The target was a bacterial DUF4160 domain-containing protein: MPVLCRFYGIVIRMYFQQAEHNPSHIHALYDEEMAAINIRTGEIIEGHLPPKALAMVREWIGIHRNDLLNIWKTQEFRALSPLE

The starting binder was a nanobody (VHH), numbered sequentially along the chain: EVQLVESGGGLVQPGGSLRLSCAASGFTISTHLMSWVRQAPGKGLEWVSYIVGSNGETNYADSVKGRFTISRDNSKNTLYLQMNSLRAEDTASYYCARYSLLQNRYTVWGQGTLVTVSS

Here is the predicted structure of the unmutated complex.
């Protein structure tokens, strides 16, 4: 499972070989908590993150949304820049 | 105990309609990704539709777009599939299922309800 980015103790991952029909999402891991977060909307689909971590992940998704959607579509994984 | 129980299947003529229901117990559907999956006789499983619990986002297989509508009633903890303009190729056992994106698998299955579309 590729790691796309790490910042502020948050690890962002994306599973390859996801069923194409699944909602496009990333996994965010912070302090033993994990959430599947919709790339298009930034909303949690499953799981939980503390509010500050979720806000940072949502900001990061907003910066990288088009790249994340392209990685989701092509399954050509590459690291993306961290949140400043 | 976590359970999904489907109902509403039956025999229907081509062009007809049916509404399937799926009653969930032991968990709240509004916090999960819920799906309909079907299996035609002698075939593999085919994903039909999903609804995202948190925001109501839906998606459909191309084979059913415009004819089927997934919905839910959170107060009844029940998932629905409205099936219109039914065709012979829609004949299948229809399963309600809970999908986990974190585990990348279906975690709960119903028993299925049979839909037969025949003249």
């Amino acid at each position: 499972m590729p790691v796309l980015c790490r910042f502020y103790g948050i690890v962002i991952r994306m599973y390859f070989q996801q069923a194409e029909h699944n909602p496009s999402h990333i996994h965010a891991l912070y302090d033993e908590e994990m959430a599947a977060i919709n790339i298009r909307t930034g909303e949690i689909i499953e799981g939980h993150l503390p509010p500050k971590a979720l806000a940072m992940v949502r900001e990061w998704i907003g910066i990288h949304r088009n790249d994340l959607l392209n990685i989701w579509k092509t399954q050509e994984f590459r690291a993306l820049s961290p949140l400043e | 105990e976590v359970q999904l129980v489907e109902s509403g299947g039956g025999l229907v003529q081509p062009g007809g309609s049916l509404r399937l229901s799926c009653a969930a117990s032991g968990f709240t559907i509004s916090t999960h990704l819920m799906s309909w999956v079907r299996q035609a006789p002698g075939k593999g499983l085919e994903w039909v539709s999903y609804i995202v619990g948190s925001n109501g986002e839906t998606n459909y297989a191309d084979s059913v777009k415009g004819r089927f509508t997934i919905s839910r009633d959170n107060s009844k903890n029940t998932l629905y599939l409205q099936m219109n303009s039914l065709r012979a190729e829609d004949t299948a056992s229809y399963y309600c299922a809970r999908y986990s994106l974190l585990q990348n698998r279906y975690t709960v299955w119903g028993q299925g309800t049979l839909v037969t579309v025949s003249s």

All structures and binding outcomes here were computed from modelled complexes, not measured.

## Mutant 1: Y50->M/L102->Y

Taken together, Y50->M/L102->Y appeared to strongly disfavor binding in the model. The mutant had no reliable docking position, so its contacts could not be read. In the parent sequence, CDR2's Y50 lay against the target's N22 and P23, while CDR3's L102 nestled among target strand residues H27, M34, A35 and A36 and the loop residue E46. Tyrosine may have been too bulky for that spot.

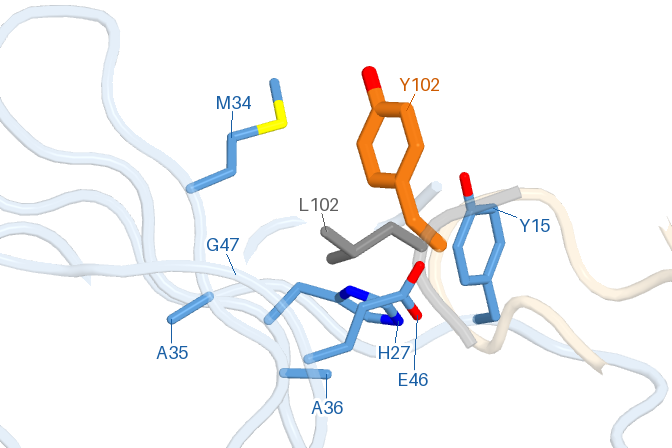
L102->Y beside target H27, M34, A36 and E46, with the old side chain gray, the new one orange and target residues blue. These views use one predicted model apiece and draw its polar contacts as dashes; the text counts only contacts that most of the models share.

## Mutant 2: Y50->M

In silico, Y50->M left affinity about the same, and it was not kept. Methionine gave up the target's N22 but still covered P23, so a flexible hydrophobic side chain seemed sufficient. That pointed to L102->Y as the likelier problem in the previous pair.

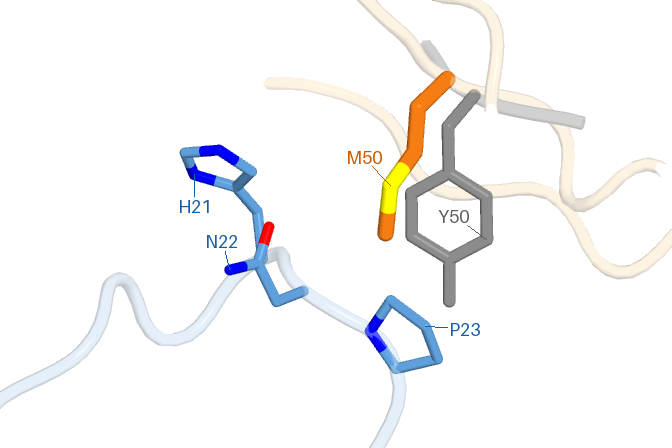
Y50->M with target H21, N22 and P23.

## Mutant 3: T31->S/N55->D

With T31->S/N55->D, binding was predicted to be better, and this became the parent sequence. In CDR1, position 31 only grazed the target's I45, with serine also brushing E46. In CDR2, N55 had hydrogen-bonded to target E43, whereas aspartate just skimmed N38, T41 and E43. Elsewhere, the binder's N104 gained a hydrogen bond to target Y15. Trading one bond for another did not obviously explain the gain, and neither swap could be credited from this pair.

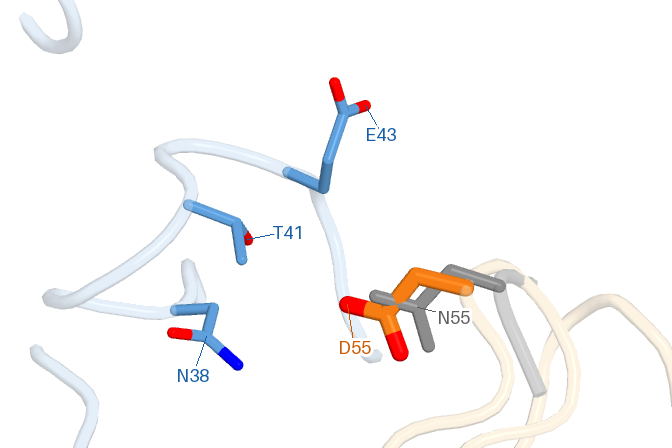
N55->D with target N38, T41 and E43.

## Mutant 4: L33->Q/L101->T

L33->Q/L101->T appeared highly detrimental to predicted binding. CDR1's Q33 kept leucine's contact with the target's P23 and added a hydrogen bond to N22. In CDR3, L101 had reached target N22, H25, A36 and I45, with backbone hydrogen bonds to H27 and E46. Threonine lost N22 and I45, and its backbone bonded to Y15 in place of H27. The shorter, more polar side chain probably underfilled the site, though Q33 may have contributed.

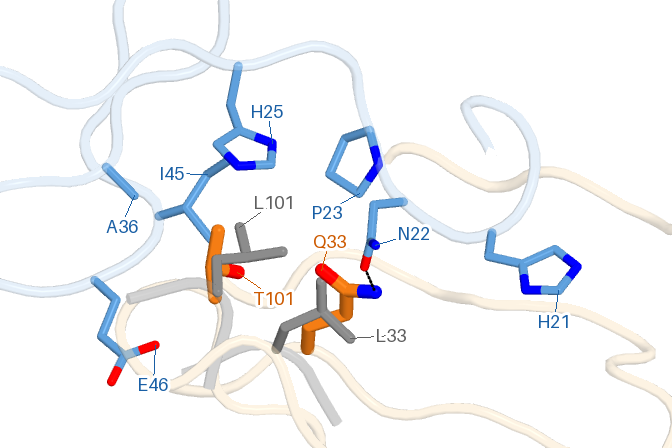
L101->T and L33->Q with target N22, P23, H25, A36 and I45.

## Mutant 5: E57->T/Y99->Q

E57->T/Y99->Q weakened computed affinity. CDR2's E57 had hydrogen-bonded to the target's N38, and threonine made no lasting contact. In CDR3, Y99 had only brushed target N22 and E46, while glutamine hydrogen-bonded to N22. Losing glutamate's reach to N38 was the more plausible cost, although the swaps were not separated.

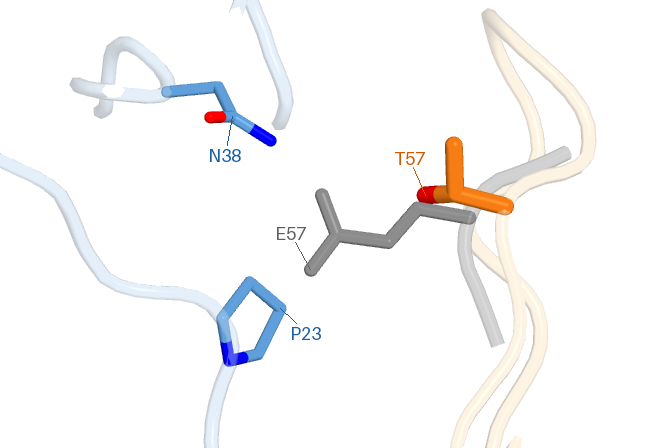
E57->T with target P23 and N38.

## Mutant 6: D55->F/L101->M

With D55->F/L101->M in place, the modelled binder plausibly bound much worse. F55 lost even aspartate's light contact with the target. M101 kept leucine's packing partners and added target P23, but its backbone bond to H27 disappeared, as did the neighboring L102's packing against H27. Leucine's branched shape may have seated the loop better, or an exposed phenylalanine may have been costly.

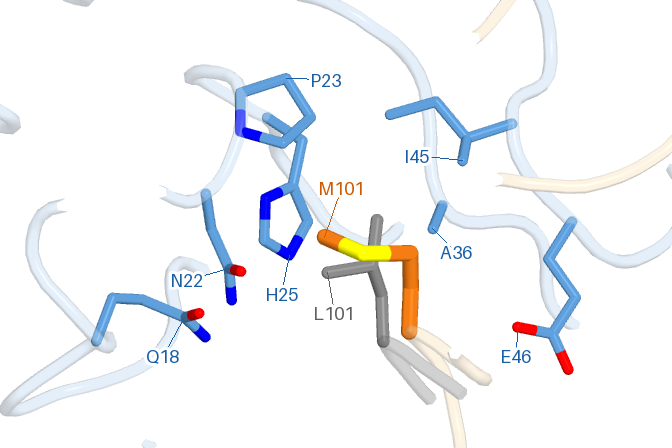
L101->M with target N22, P23, H25, A36 and I45.

## Mutant 7: T107->V

Taken on its own, T107->V appeared binding-neutral in the model and was dropped. Neither residue at this CDR3 position engaged the target. Contacts still shifted elsewhere: the binder's N59 moved its hydrogen bond from the backbone of target H21 to that of E20, and L102 lost H27. Such rearrangements could evidently occur without changing the outcome.

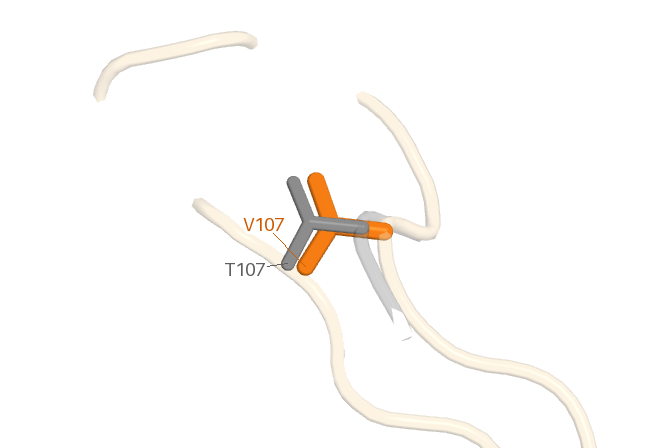
T107->V, with no target residue near enough to be drawn.

## Mutant 8: H32->N

In silico, H32->N did not appreciably alter affinity, so the parent sequence stayed. Histidine and asparagine both merely grazed the target's I45, which suggested that this CDR1 side chain contributed little.

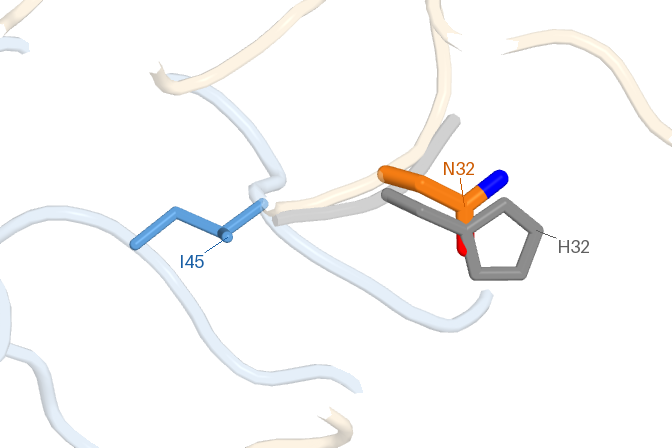
H32->N with target I45.

## Mutant 9: S100->R

With S100->R, predicted binding was comparable, and the swap was not retained. CDR3's serine had hydrogen-bonded to the target's E46, and arginine lay against the same glutamate and formed a salt bridge. The cost of desolvating the charges and ordering a long side chain may have cancelled any benefit.

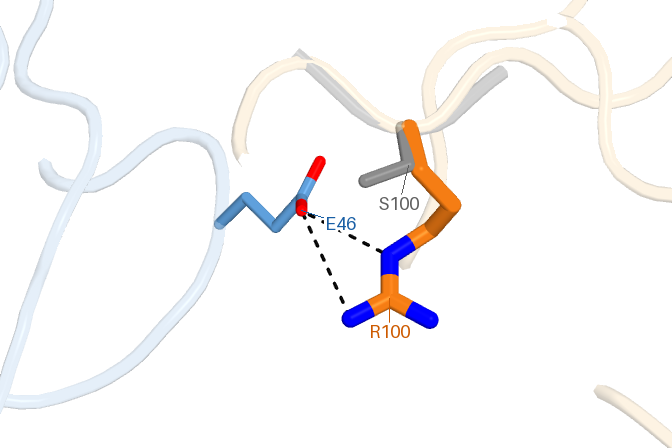
S100->R with target E46.

## Mutant 10: S31->V/L102->K/N104->R

S31->V/L102->K/N104->R appeared very damaging to computed binding. V31 remained peripheral, and R104 still touched the target's Y15 but lost the hydrogen bond. K102 kept target M34 and E46 while giving up H27, A35 and A36, and the binder's L101 lost its backbone bond to H27. Putting a charge on a largely nonpolar patch was the likeliest of several possible causes.

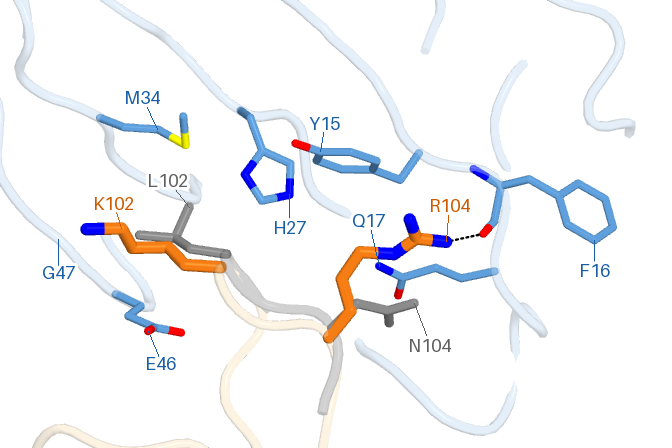
L102->K and N104->R with target Y15, H27, M34 and E46.

## Mutant 11: N59->K/L102->G

N59->K/L102->G sharply weakened predicted affinity. In CDR2, K59 preserved asparagine's hydrogen bond to the backbone of target H21 and added packing there. G102 retained the backbone bond to target E46 but lost all of leucine's packing. This suggested that the backbone bond was not enough without a side chain filling the site, although glycine could also have loosened the loop.

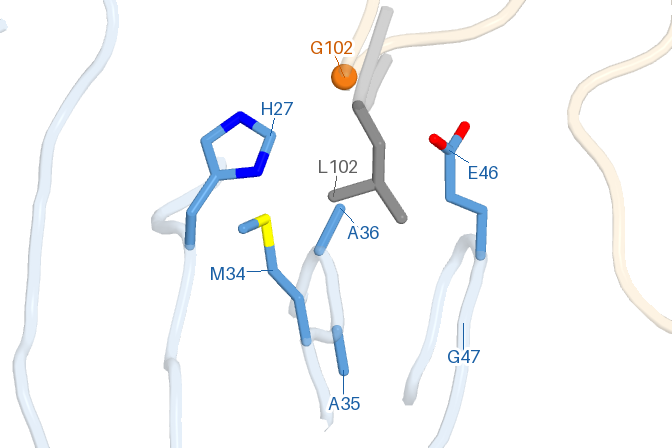
L102->G with target H27, M34, A35, A36 and E46.

## Mutant 12: V52->R/L102->M/N104->E

With V52->R/L102->M/N104->E in place, the binder was expected to bind far worse. No dependable complex emerged. CDR2's V52 had sat against the target's P23 and I45, a nonpolar setting that seemed ill suited to arginine. Because L102's strand contacts and N104's bond to target Y15 were put at risk too, no single swap could be blamed.

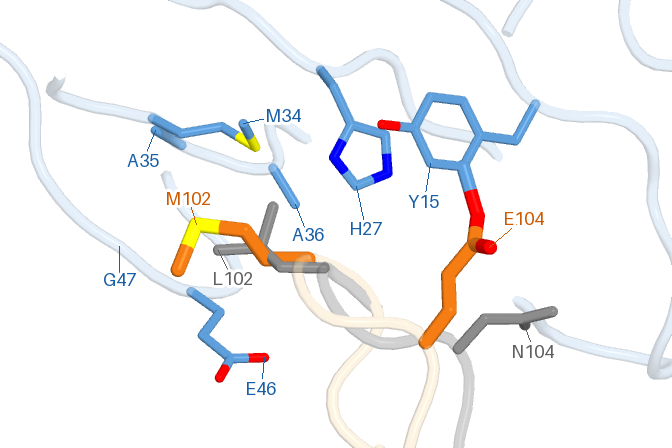
L102->M and N104->E with target Y15, H27, M34 and E46.

## Mutant 13: L101->P/L102->K

Taken together, L101->P/L102->K appeared to disfavor binding heavily, and the model again found no convincing placement. Both leucines had packed against the target's strands and made backbone hydrogen bonds to E46. Proline has no backbone NH and restricts loop shape, while lysine brings charge, so both kinds of interaction were probably disrupted.

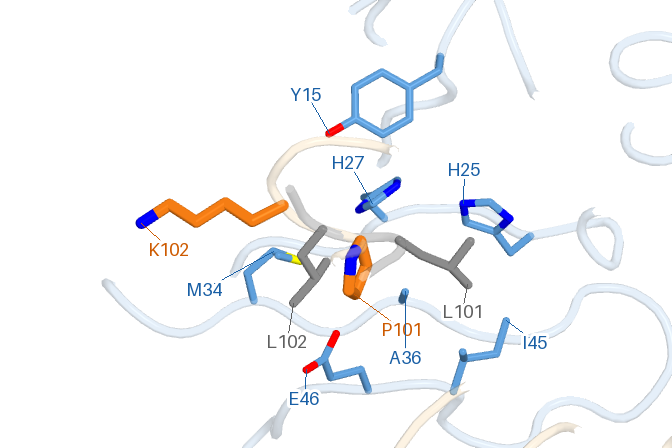
L101->P and L102->K with target H25, H27, M34, A36 and E46.

## Mutant 14: S31->N/L33->F

In silico, S31->N/L33->F lowered affinity. N31 still only skimmed the target's I45, while F33 extended leucine's P23 contact to N22. The binder's D62 also ended up near target E20, a like charge. The larger ring may have nudged the binder out of position, but the contacts did not settle the cause.

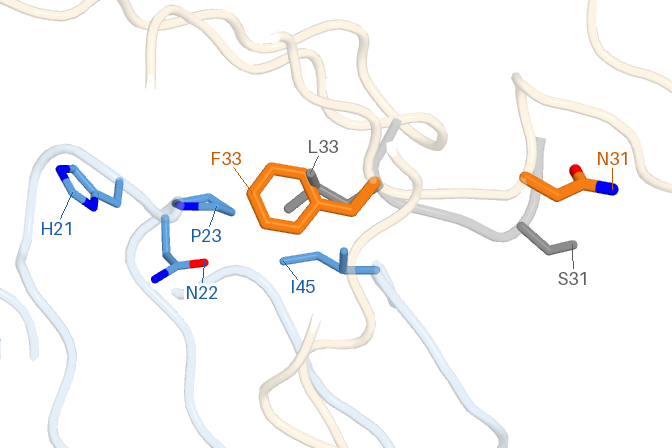
L33->F and S31->N with target N22, P23 and I45.

## Mutant 15: Y50->H

With Y50->H, binding was predicted to be poorer. In this parent sequence, tyrosine spanned the target's H21, N22 and P23, and histidine retained only N22. Since methionine had kept P23 and been tolerated, hydrophobic cover of that proline seemed to matter more than having a ring.

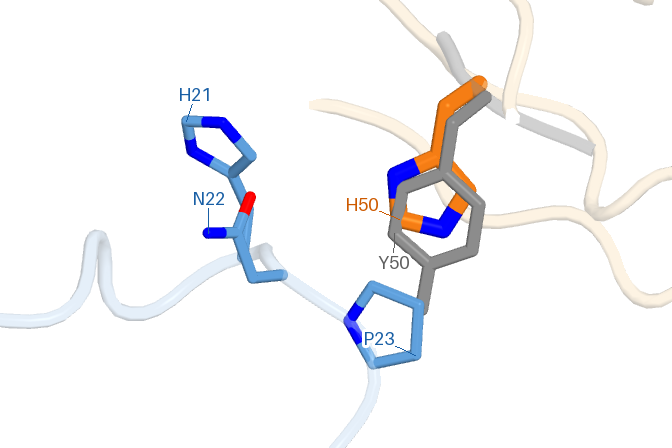
Y50->H with target H21, N22 and P23.

## Mutant 16: Y99->K

Y99->K appeared beneficial to predicted binding and was carried into the parent sequence. Lysine replaced tyrosine's glancing contacts with a hydrogen bond to the target's N22. Glutamine had also bonded to N22 in a mutant that fared worse, so either E57->T had masked a benefit there or lysine offered something extra, perhaps a charge suited to this glutamate-rich surface.

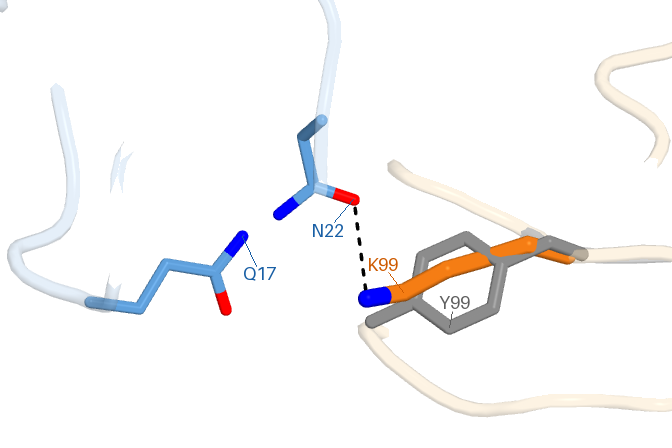
Y99->K with target Q17 and N22.

## Mutant 17: H32->N/G56->A/N104->G

H32->N/G56->A/N104->G improved computed affinity, and all three swaps were kept. Positions 32 and 56 had no steady target contact before or after, and G104 gave up asparagine's packing against target Y15. Meanwhile, CDR2's S54 gained side-chain and backbone hydrogen bonds to target E43, which was now close to the binder's D55. The effect was probably indirect, through loop shape. H32->N had been neutral alone earlier, but none of the swaps was isolated here.

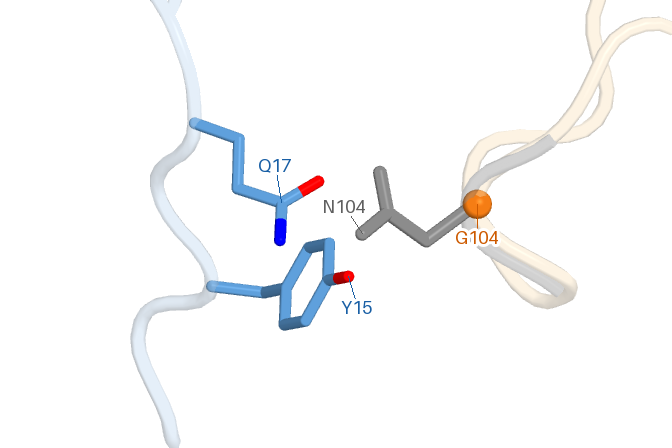
N104->G with target Y15 and Q17.

## Mutant 18: D55->N

With D55->N in place, the modelled binder plausibly bound worse, so aspartate stayed. The reversion removed the like-charge pairing with target E43, yet asparagine only brushed N38, T41 and E43. The binder's S54 lost its backbone bond to E43, and V52 lost contact with target I45. Aspartate may therefore have helped shape CDR2 enough to outweigh any repulsion.

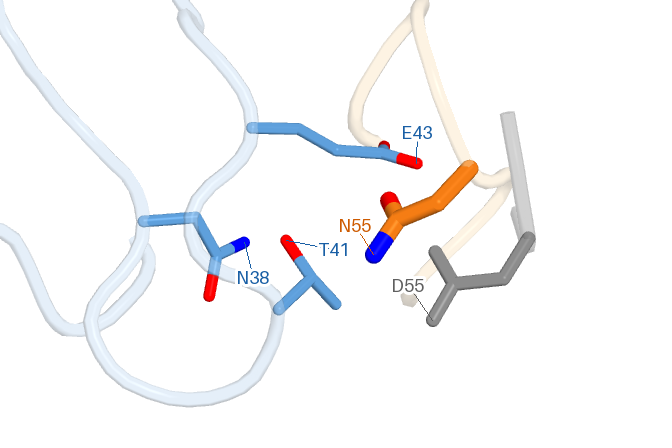
D55->N with target N38, T41 and E43.

## The best design

Mutant 17 was the best overall, carrying T31->S/H32->N/N55->D/G56->A/Y99->K/N104->G. It was predicted to bind far better than the starting nanobody, with a confidently modelled interface.

Its sequence was: EVQLVESGGGLVQPGGSLRLSCAASGFTISSNLMSWVRQAPGKGLEWVSYIVGSDAETNYADSVKGRFTISRDNSKNTLYLQMNSLRAEDTASYYCARKSLLQGRYTVWGQGTLVTVSS

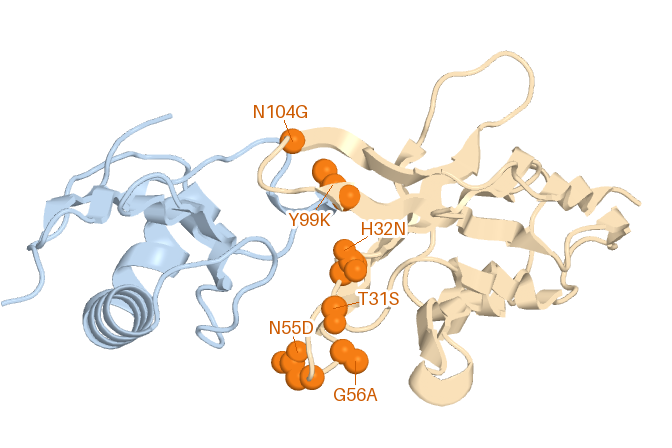
The whole final complex, with the target pale blue, the binder pale orange and side chains that differ from the start as orange spheres.

## What the target wanted

The predictions favored leucines at binder positions 101 and 102, packed across target H25, H27, M34, A36 and I45, with backbone bonds to E46. Every mutant that changed either leucine fared far worse, though each carried another swap too. They also favored hydrophobic cover of target P23 by the binder's L33, V52 and tyrosine or methionine at 50, with framework W47 against target E20 and H21.

Around that core, the preferred polar contacts ran from binder K99 to target N22, S100 to E46, E57 to N38, S54 to E43 and N59 to the E20 backbone. Aspartate was preferred over asparagine at binder position 55, and contact with target Y15 from position 104 proved dispensable.

The predictions argued against shrinking, enlarging or charging the CDR3 leucines, placing histidine at 50 and, less certainly, shortening E57 or replacing L33 or V52. An added salt bridge or extra packing did not by itself promise better modelled binding.